User: The site I want to cover on HypA, an archaeal nickel incorporation protein for hydrogenases, includes the methionine at the very start of the chain. My binder is a nanobody, and both chains are numbered sequentially.

Target: MDAKAVAAEIVQSAKEAAKKMHITTMTVEVGQFATISVPDLAKEIALLLPFSSVDIEEKKARVKCGCGFEGAPEIQTSGAEGTPDFSCPKCKKKYPQVLEGDSVELKDIEVE

Starting nanobody: EVQLVESGGGLVQAGGSLRLSCVASGIIIPNNIIAWYRQPPGNERDWVATIMSRLINYADSVKGRFTVSRDNAKNTLYLQMNSLEPEDTATYYCWDRQNQIWGQGTLVTVSS

Co-folded model of the target and the binder:
């Protein structure tokens, strides 16, 4: 994922939500499956909002497996082709349905 | 039964554009991890792009020129290829990671 492009989208969304008010704090959730450098994302946001505080939080991945399991997947750190390698921890089936952790999103803003 | 069918390949001059389609059956594209690969003549298959839910990742060689999108109503994944170069000549495949199913491929030839 391109940190500059993602930062631009998130900052634009934050500015639209803030209207003409000053953003004091912005909270961004980065999904565990998002293939983005958190340090780079933070730097790009800081360039666009130099007078705002930016908090970046991880959103843990959650999956639902056909075996009935719903929860955190087993994740390999050496995923290939732009995504991590993951499986159900209960039945070991690969790539169960992703419920959460697959995005980078604006969570909240505070304004004054 | 899972099937992927690519189309939209053809002959195009350098600098031109093409849009490839991957029509799926037996799966729902938003729920699956789908990738575009390409195989240049006489070479191995190279990764082009992957879509997982809302995450789209591109190989460095195609960033800024190729765009993945989908039409959920038609269960179709698209690859918009702009600023094509002779080095983009290949058979293009879509691939479903969960079922490990390949399409038949569609040939793209970029002439100089």
């Amino acid at each position: 994922m391109d940190a500059k492009a993602v930062a631009a989208e998130i900052v634009q969304s934050a500015k639209e939500a803030a209207k003409k008010m000053h953003i004091t704090t912005m909270t961004v959730e980065v999904g565990q499956f998002a293939t983005i450098s958190v340090p780079d994302l933070a730097k790009e946001i800081a360039l666009l909002l130099p007078f705002s505080s930016v908090d970046i939080e991880e959103k843990k991945a959650r999956v639902k497996c056909g075996c009935g399991f719903e929860g955190a997947p087993e994740i390999q750190t050496s995923g290939a082709e732009g995504t991590p390698d993951f499986s159900c921890p209960k039945c070991k089936k690969k790539y169960p349905q992703v419920l959460e952790g697959d995005s980078v999103e604006l969570k909240d803003i505070e304004v004054e | 039964e899972v099937q992927l069918v690519e189309s939209g390949g053809g002959l195009v001059q350098a600098g031109g554009s093409l849009r490839l389609s991957c029509v799926a059956s037996g799966i729902i594209i938003p729920n699956n991890i789908i990738a575009w690969y390409r195989q240049p003549p006489g070479n191995e298959r190279d990764w082009v792009a992957t879509i997982m839910s809302r995450l789209i990742n591109y190989a460095d060689s195609v960033k800024g020129r190729f765009t993945v999108s989908r039409d959920n109503a038609k269960n179709t994944l698209y690859l918009q290829m702009n600023s094509l170069e002779p080095e983009d000549t290949a058979t293009y495949y879509c691939w479903d990671r969960q079922n490990q199913i390949w399409g038949q491929g569609t040939l793209v030839t970029v002439s100089s």

Expert: All the structures here are computed, and every gain or loss in binding is a model's prediction, with nothing measured. Each step changes the parent sequence, meaning the best nanobody so far.

User: What do N32Y, L55S and I56T do?

Expert: Leu55, in CDR2, rests against target Met1, Phe33, Ala34 and Asp102, while Asn32 and Ile56 have no stable partner. Predicted affinity falls, and no reliable pose emerges. Serine may be too small and polar to replace leucine on this partly hydrophobic patch.

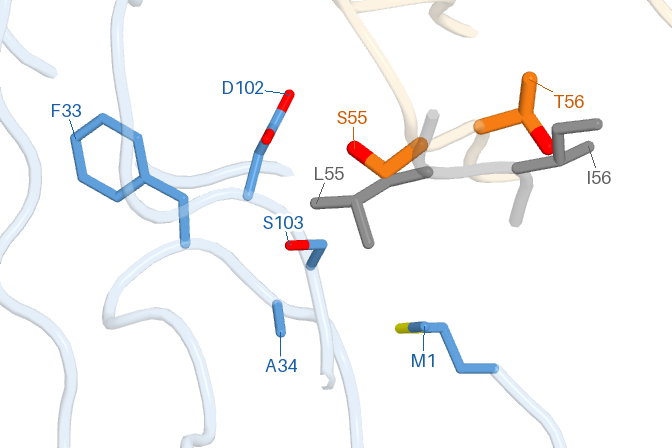
L55S and I56T near target Met1, Phe33 and Asp102, with old side chains gray, new ones orange and target residues blue. These views use one predicted model apiece and draw its polar contacts as dashes; only those that persist from model to model count as bonds in the text.

User: What about S53K, R54Y and L55P?

Expert: Besides Leu55, this replaces Ser53, hydrogen-bonded to target Asp102, and Arg54, salt-bridged to target Glu105. The set is predicted to be harmful, leaving the pose uncertain. Tyrosine cannot supply the positive charge, and proline may distort the loop.

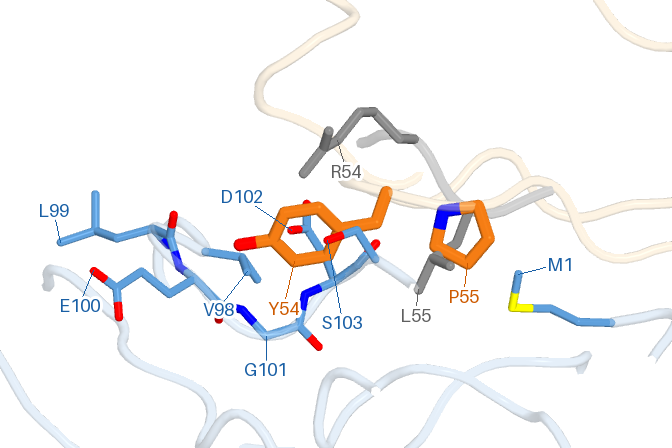
L55P and R54Y, overlaid on the parent pose, near target Met1 and Asp102.

User: And M52V, L55M and Q98M?

Expert: Met52 touches target Phe33, Thr83 and Phe86, Leu55 covers its patch, and CDR3's Gln98 meets target Tyr95. Predicted affinity drops, with no dependable placement. All three new side chains are hydrophobic, so shape may matter: valine has less reach than methionine.

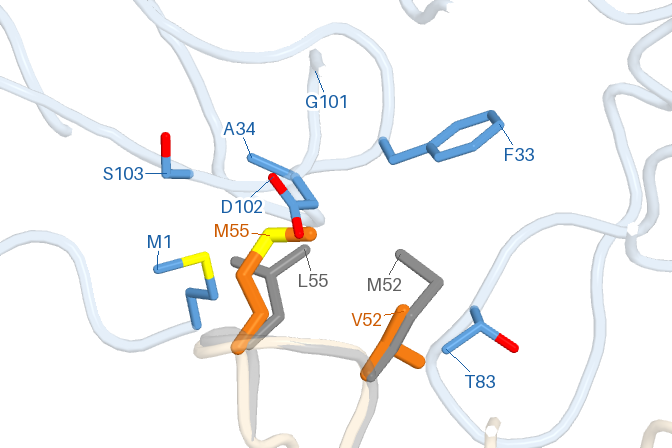
L55M and M52V, overlaid on the parent pose, near target Met1, Phe33 and Thr83.

User: How do I33L, R54V and N57D fare?

Expert: Ile33, in CDR1, lies against target Phe86 and Tyr95, and Arg54 pairs with target Glu105. Asn57 hydrogen-bonds to target Thr35 and the backbone of Met1 and Gly82. These changes are predicted to be harmful, and the pose is unresolved. Losing the salt bridge could contribute, as could aspartate's inability to donate hydrogen bonds like asparagine.

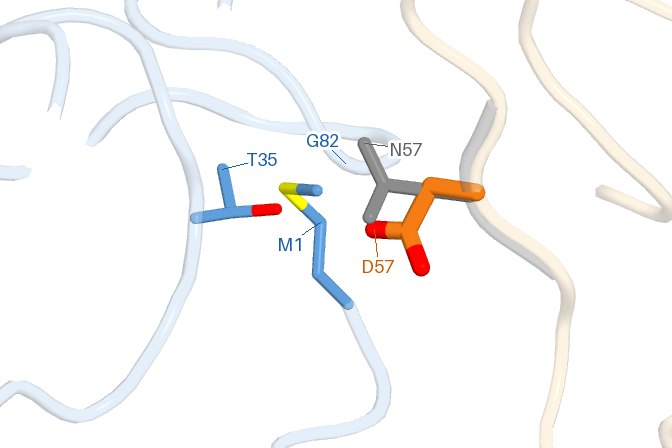
N57D, overlaid on the parent pose, near target Met1, Thr35 and Gly82.

User: Suppose I combine I33A, T50R, S53T and L55P.

Expert: Thr50 bonds to the target's Glu81 backbone and touches Thr83, and the other three residues all make contacts too. Predicted affinity falls, without a trustworthy pose. Alanine may leave a gap and arginine may crowd the target loop, but the effects cannot be separated.

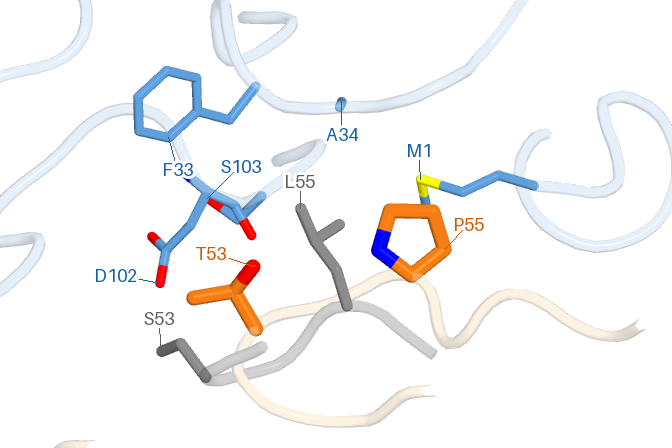
L55P and S53T, overlaid on the parent pose, near target Phe33 and Asp102.

User: What happens with I28P, Y58E and R97K?

Expert: Only Arg97 has steady contacts, bonding to target Thr83 and the Ala80 backbone and leaning on Tyr95. Predicted affinity rises, and all three changes enter the parent sequence. Lys97 lies along target Thr83 and Tyr95 and bonds to the Pro84 backbone, while Pro28 and Glu58 make no lasting contact. The nanobody's Tyr37 and Thr50 loosen their hold on target Glu81, and Gln98 leaves target Tyr95. The slimmer lysine may fit better, though it is not tested alone.

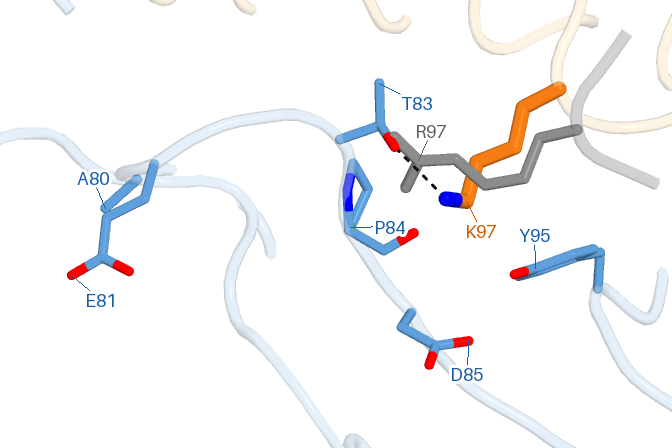
R97K beside target Thr83, Pro84 and Tyr95.

User: From there, what about R54Y and L55E?

Expert: Arg54 now only grazes target Glu9 and Asp102, while Leu55 adds target Ser103 to its patch. Predicted affinity falls sharply, and no convincing pose appears. Glutamate would bring negative charge beside target Asp102, a plausible source of repulsion.

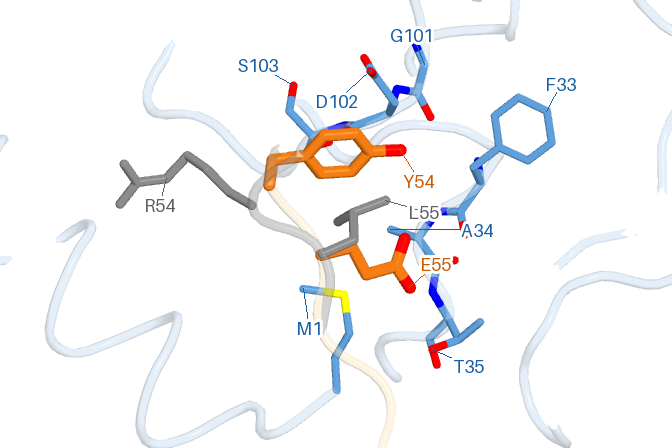
L55E and R54Y, overlaid on the parent pose, near target Phe33, Asp102 and Ser103.

User: And M52I with R54N?

Expert: Met52 now contacts target Phe33, Pro84 and Asp102, and Arg54 is only lightly engaged. The pair is predicted to be very harmful, with the pose in doubt. Isoleucine, like valine, branches near the backbone and may fit poorly. Arginine's charge may also matter near an acidic surface, even without close contact.

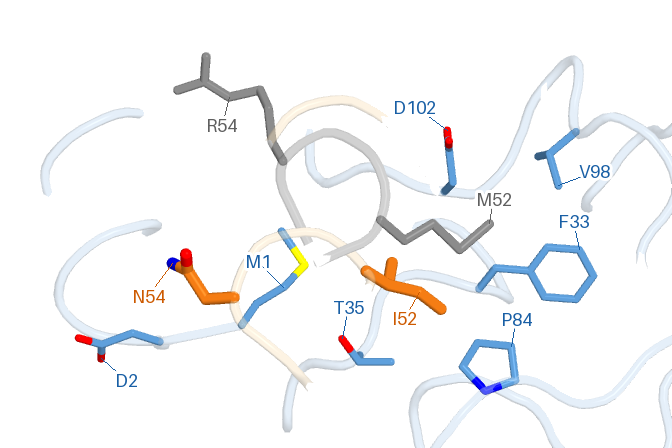
M52I and R54N near target Phe33, Pro84 and Asp102.

User: What comes of A35Y, L55D and K97T?

Expert: The nanobody's Ala35 has no regular partner, but Leu55 covers its patch and Lys97 reaches target Thr83, Pro84 and Tyr95. Predicted affinity plunges, with no secure pose. Aspartate again puts an acid near target Asp102, and threonine is probably too short to stand in for lysine.

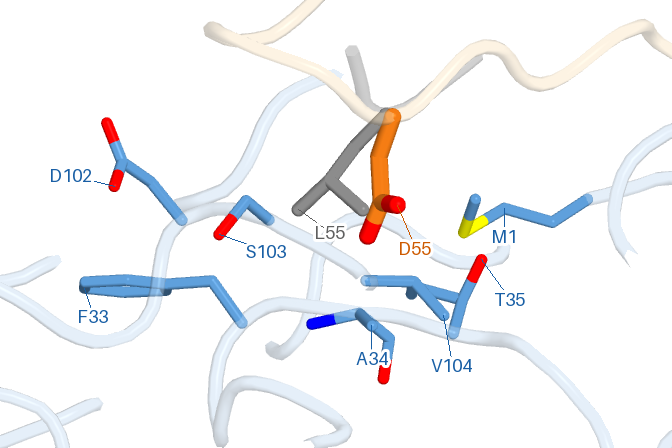
L55D, overlaid on the parent pose, near target Met1, Phe33 and Asp102.

User: How about T50Y, M52K, R54Y and W95T?

Expert: Thr50 sits on target Thr83 and Met52 against target Phe33, Pro84 and Asp102. Arg54 is peripheral, and the nanobody's Trp95 makes no stable contact. The combination is predicted to be strongly harmful, and its placement is unreliable. Tyrosine may overfill position 50, while lysine brings charge to a largely nonpolar spot.

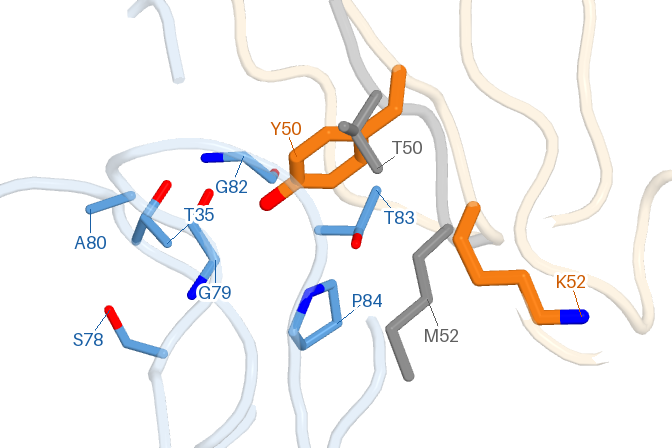
M52K and T50Y, overlaid on the parent pose, near target Gly82, Thr83 and Pro84.

User: What if I make S53K, R54H, I56Y and K97F?

Expert: Ser53 touches target Asp102, Arg54 and Ile56 only skim the surface, and Lys97 bonds to the target's Pro84 backbone. Predicted affinity falls steeply, with no firm pose. Phenylalanine cannot make that bond, and lysine may be too long at position 53 despite its complementary charge.

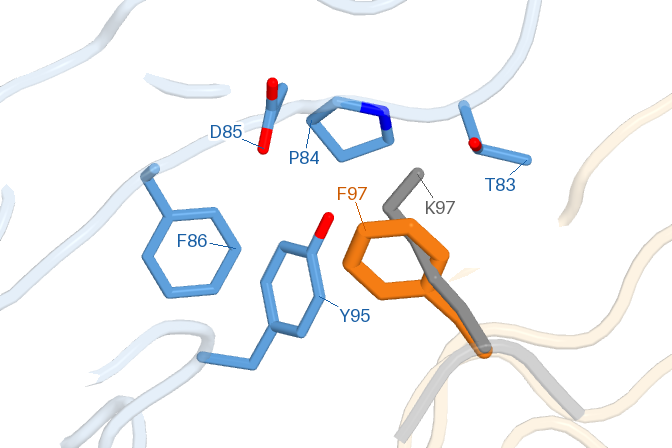
K97F, overlaid on the parent pose, near target Thr83, Pro84 and Tyr95.

User: And A35T, R54I and K97Y?

Expert: Of these, only Lys97 is closely engaged, at target Thr83, Pro84 and Tyr95. The changes are predicted to do great harm, and the pose stays unsettled. A rigid ring may not fit where lysine does, and two positive charges disappear together.

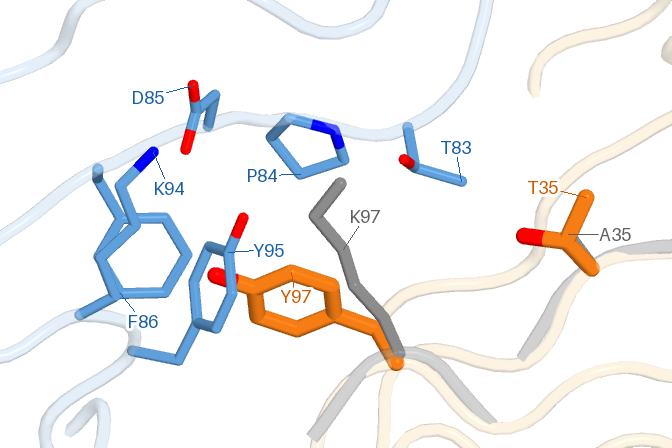
K97Y and A35T, overlaid on the parent pose, near target Thr83, Pro84 and Tyr95.

User: What do S53R, R54A, L55F and N57H give?

Expert: This rewrites much of CDR2, where Ser53, Arg54 and Leu55 gather around target Asp102 and Asn57 bonds to the target's Met1 backbone. Predicted affinity drops a long way, with no credible pose. Three side chains grow, so crowding is one possible cause.

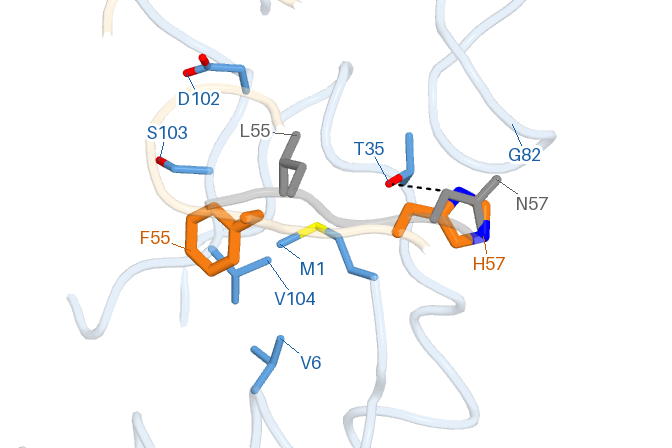
L55F and N57H near target Met1, Thr35 and Asp102.

User: What about I29V and M52F?

Expert: Ile29 has no steady partner, while Met52 meets target Phe33, Pro84 and Asp102. Predicted affinity rises sharply, and both changes join the parent sequence. Phe52 nestles among target Phe33, Pro84, Phe86 and Val98. The nanobody's Ile33 shifts from target Phe86 to Tyr95, which Gln98 also regains. Val29 remains out of contact, so the likelier explanation is the ring filling a hydrophobic pocket, though the two changes are not separated.

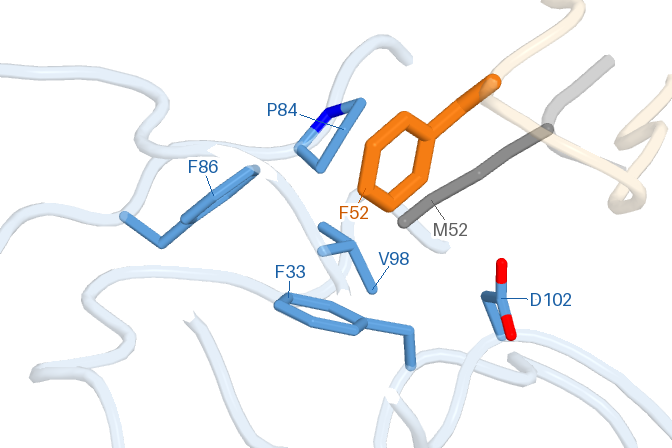
M52F among target Phe33, Pro84, Phe86 and Val98.

User: On that parent, how do A35L, S53T and K97Y fare?

Expert: Ala35 brushes target Thr83, Ser53 bonds to target Asp102, and Lys97 now bonds to both target Thr83 and the Pro84 backbone. The set is predicted to be very harmful, with no reliable pose. Extra bulk at positions 35 and 97 may crowd the same target loop.

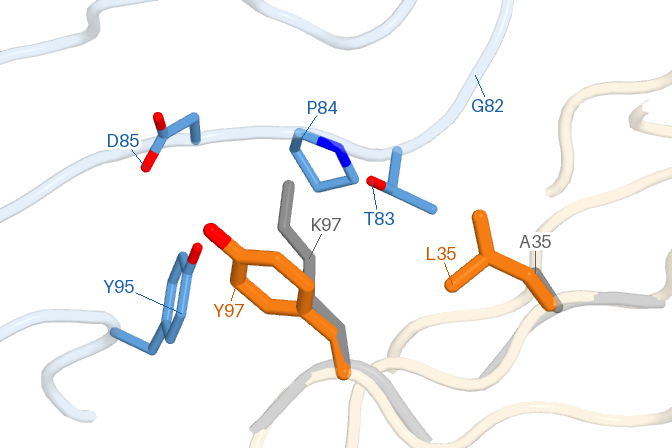
K97Y and A35L, overlaid on the parent pose, near target Thr83, Pro84 and Tyr95.

User: And T50Y, L55H, K97M and Q98G?

Expert: Thr50 bonds to the target's Gly82 backbone, Leu55 covers its patch, and Lys97 and Gln98 both touch target Tyr95. Predicted affinity falls heavily, leaving the pose uncertain. Methionine has roughly lysine's reach without its hydrogen-bonding amine, one of several possible causes.

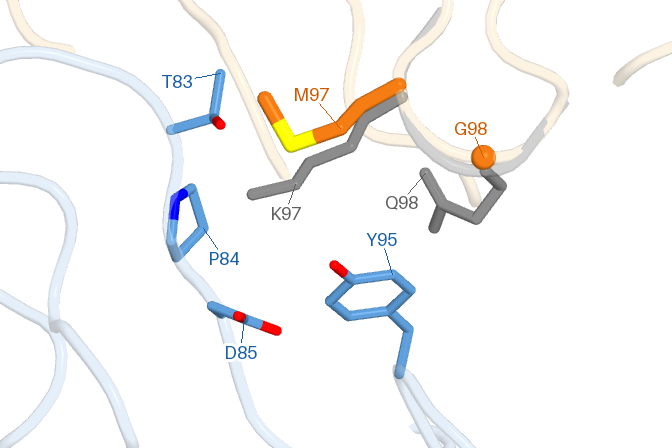
K97M and Q98G, overlaid on the parent pose, near target Thr83, Pro84 and Tyr95.

User: What does F52H with I56L do?

Expert: Phe52 occupies the hydrophobic pocket, and Ile56 just grazes target Met1. The pair is predicted to be highly harmful, without a dependable pose. Histidine is smaller and more polar, which suggests that being aromatic is not enough at position 52.

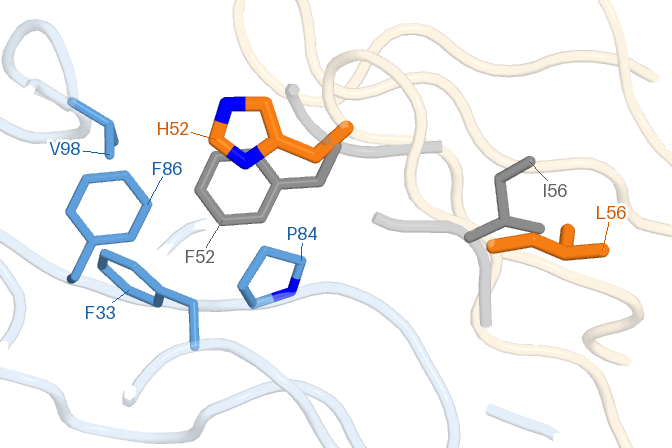
F52H and I56L, overlaid on the parent pose, with target Phe33, Pro84, Phe86 and Val98.

User: What about P30E, L55V and K97R?

Expert: Pro30 has no stable contact, Leu55 spans its patch, and Lys97 holds target Thr83 and Pro84. Predicted affinity falls sharply. Glu30 finds no partner, and Val55 reaches only target Thr35 and Asp102. Arg97 bonds to the target's Ala80 backbone and forms a salt bridge with Glu81, which the nanobody's Tyr37 and Thr50 also engage again. Meanwhile Ile33, Thr50 and Asn57 lose contacts with target Pro84, Gly82 and Gly79, respectively. The new polar bonds apparently cannot offset the lost packing and shifted grip.

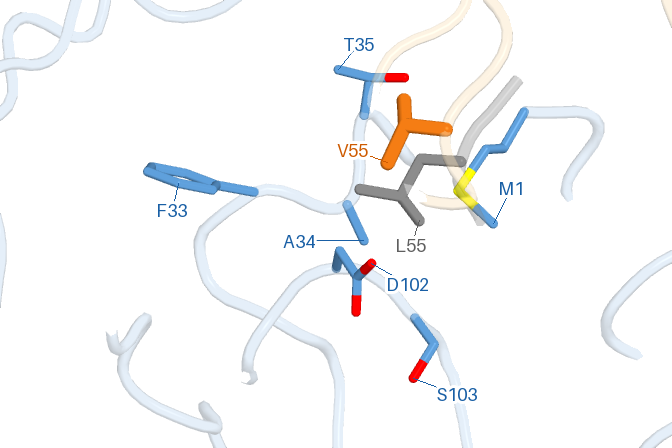
L55V near target Met1, Phe33, Thr35 and Asp102.

User: And P30E, N32H, I56T and Q98H?

Expert: Pro30 and Asn32 have no steady partners, Ile56 skims target Met1, and Gln98 lies against target Tyr95. Together the changes are predicted to be helpful, and all are kept. His98 still meets target Tyr95, Thr56 still skims target Met1, and Glu30 and His32 stay out of contact. Histidine may suit the tyrosine ring, but these contacts do not explain the gain.

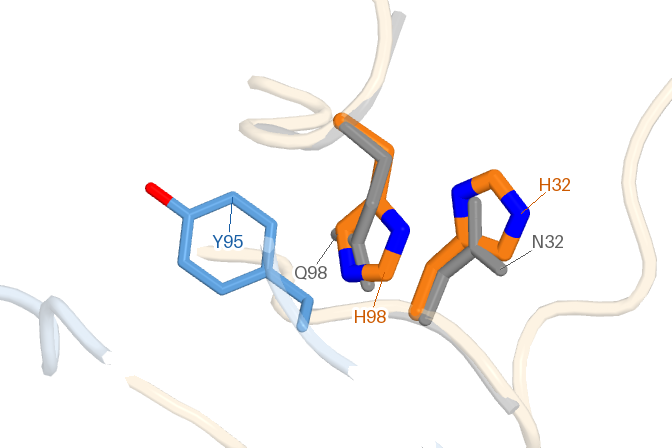
Q98H and N32H, with target Tyr95.

User: Which design comes out best overall?

Expert: This one, with a confidently modelled interface and predicted affinity far above the start. It carries I28P, I29V, P30E, N32H, M52F, I56T, Y58E, R97K and Q98H.

Final nanobody: EVQLVESGGGLVQAGGSLRLSCVASGIPVENHIIAWYRQPPGNERDWVATIFSRLTNEADSVKGRFTVSRDNAKNTLYLQMNSLEPEDTATYYCWDKHNQIWGQGTLVTVSS

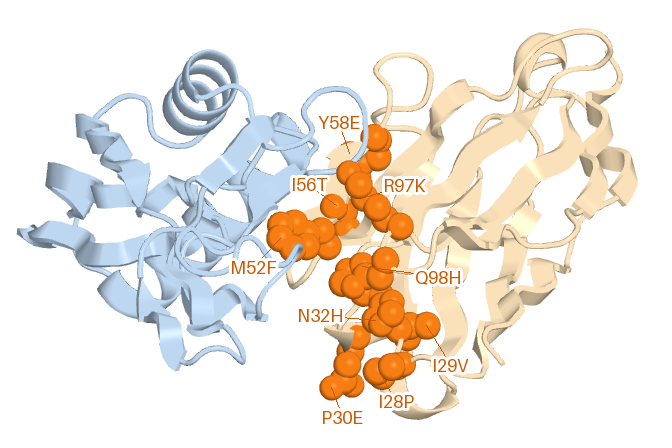
The final complex, with the target pale blue, the nanobody pale orange and side chains that differ from the start as orange spheres.

User: So what does this target want from a binder?

Expert: The predictions favor a hydrophobic center in CDR2: phenylalanine at 52 for the pocket of target Phe33, Pro84, Phe86 and Val98, and leucine at 55 against target Met1, Phe33 and Ala34. At 97 they favor lysine, bonding to target Thr83 and the Pro84 backbone and joining Ile33 and His98 against target Tyr95.

Polar contacts surround that center. Small Thr50 and Asn57 bond to the target loop spanning Gly79 to Gly82, and Glu58 to the target's Met1 backbone. Ser53 bonds to target Asp102, and Arg54 forms salt bridges with target Asp102 and Glu105.

The predictions disfavor short branched or polar residues at 52, any of the tested replacements for Leu55 or Arg54, rings at 97, and extra bulk at 35, 50 or 53. Because changes always come in groups, these are patterns across variants, and no single substitution's effect is established.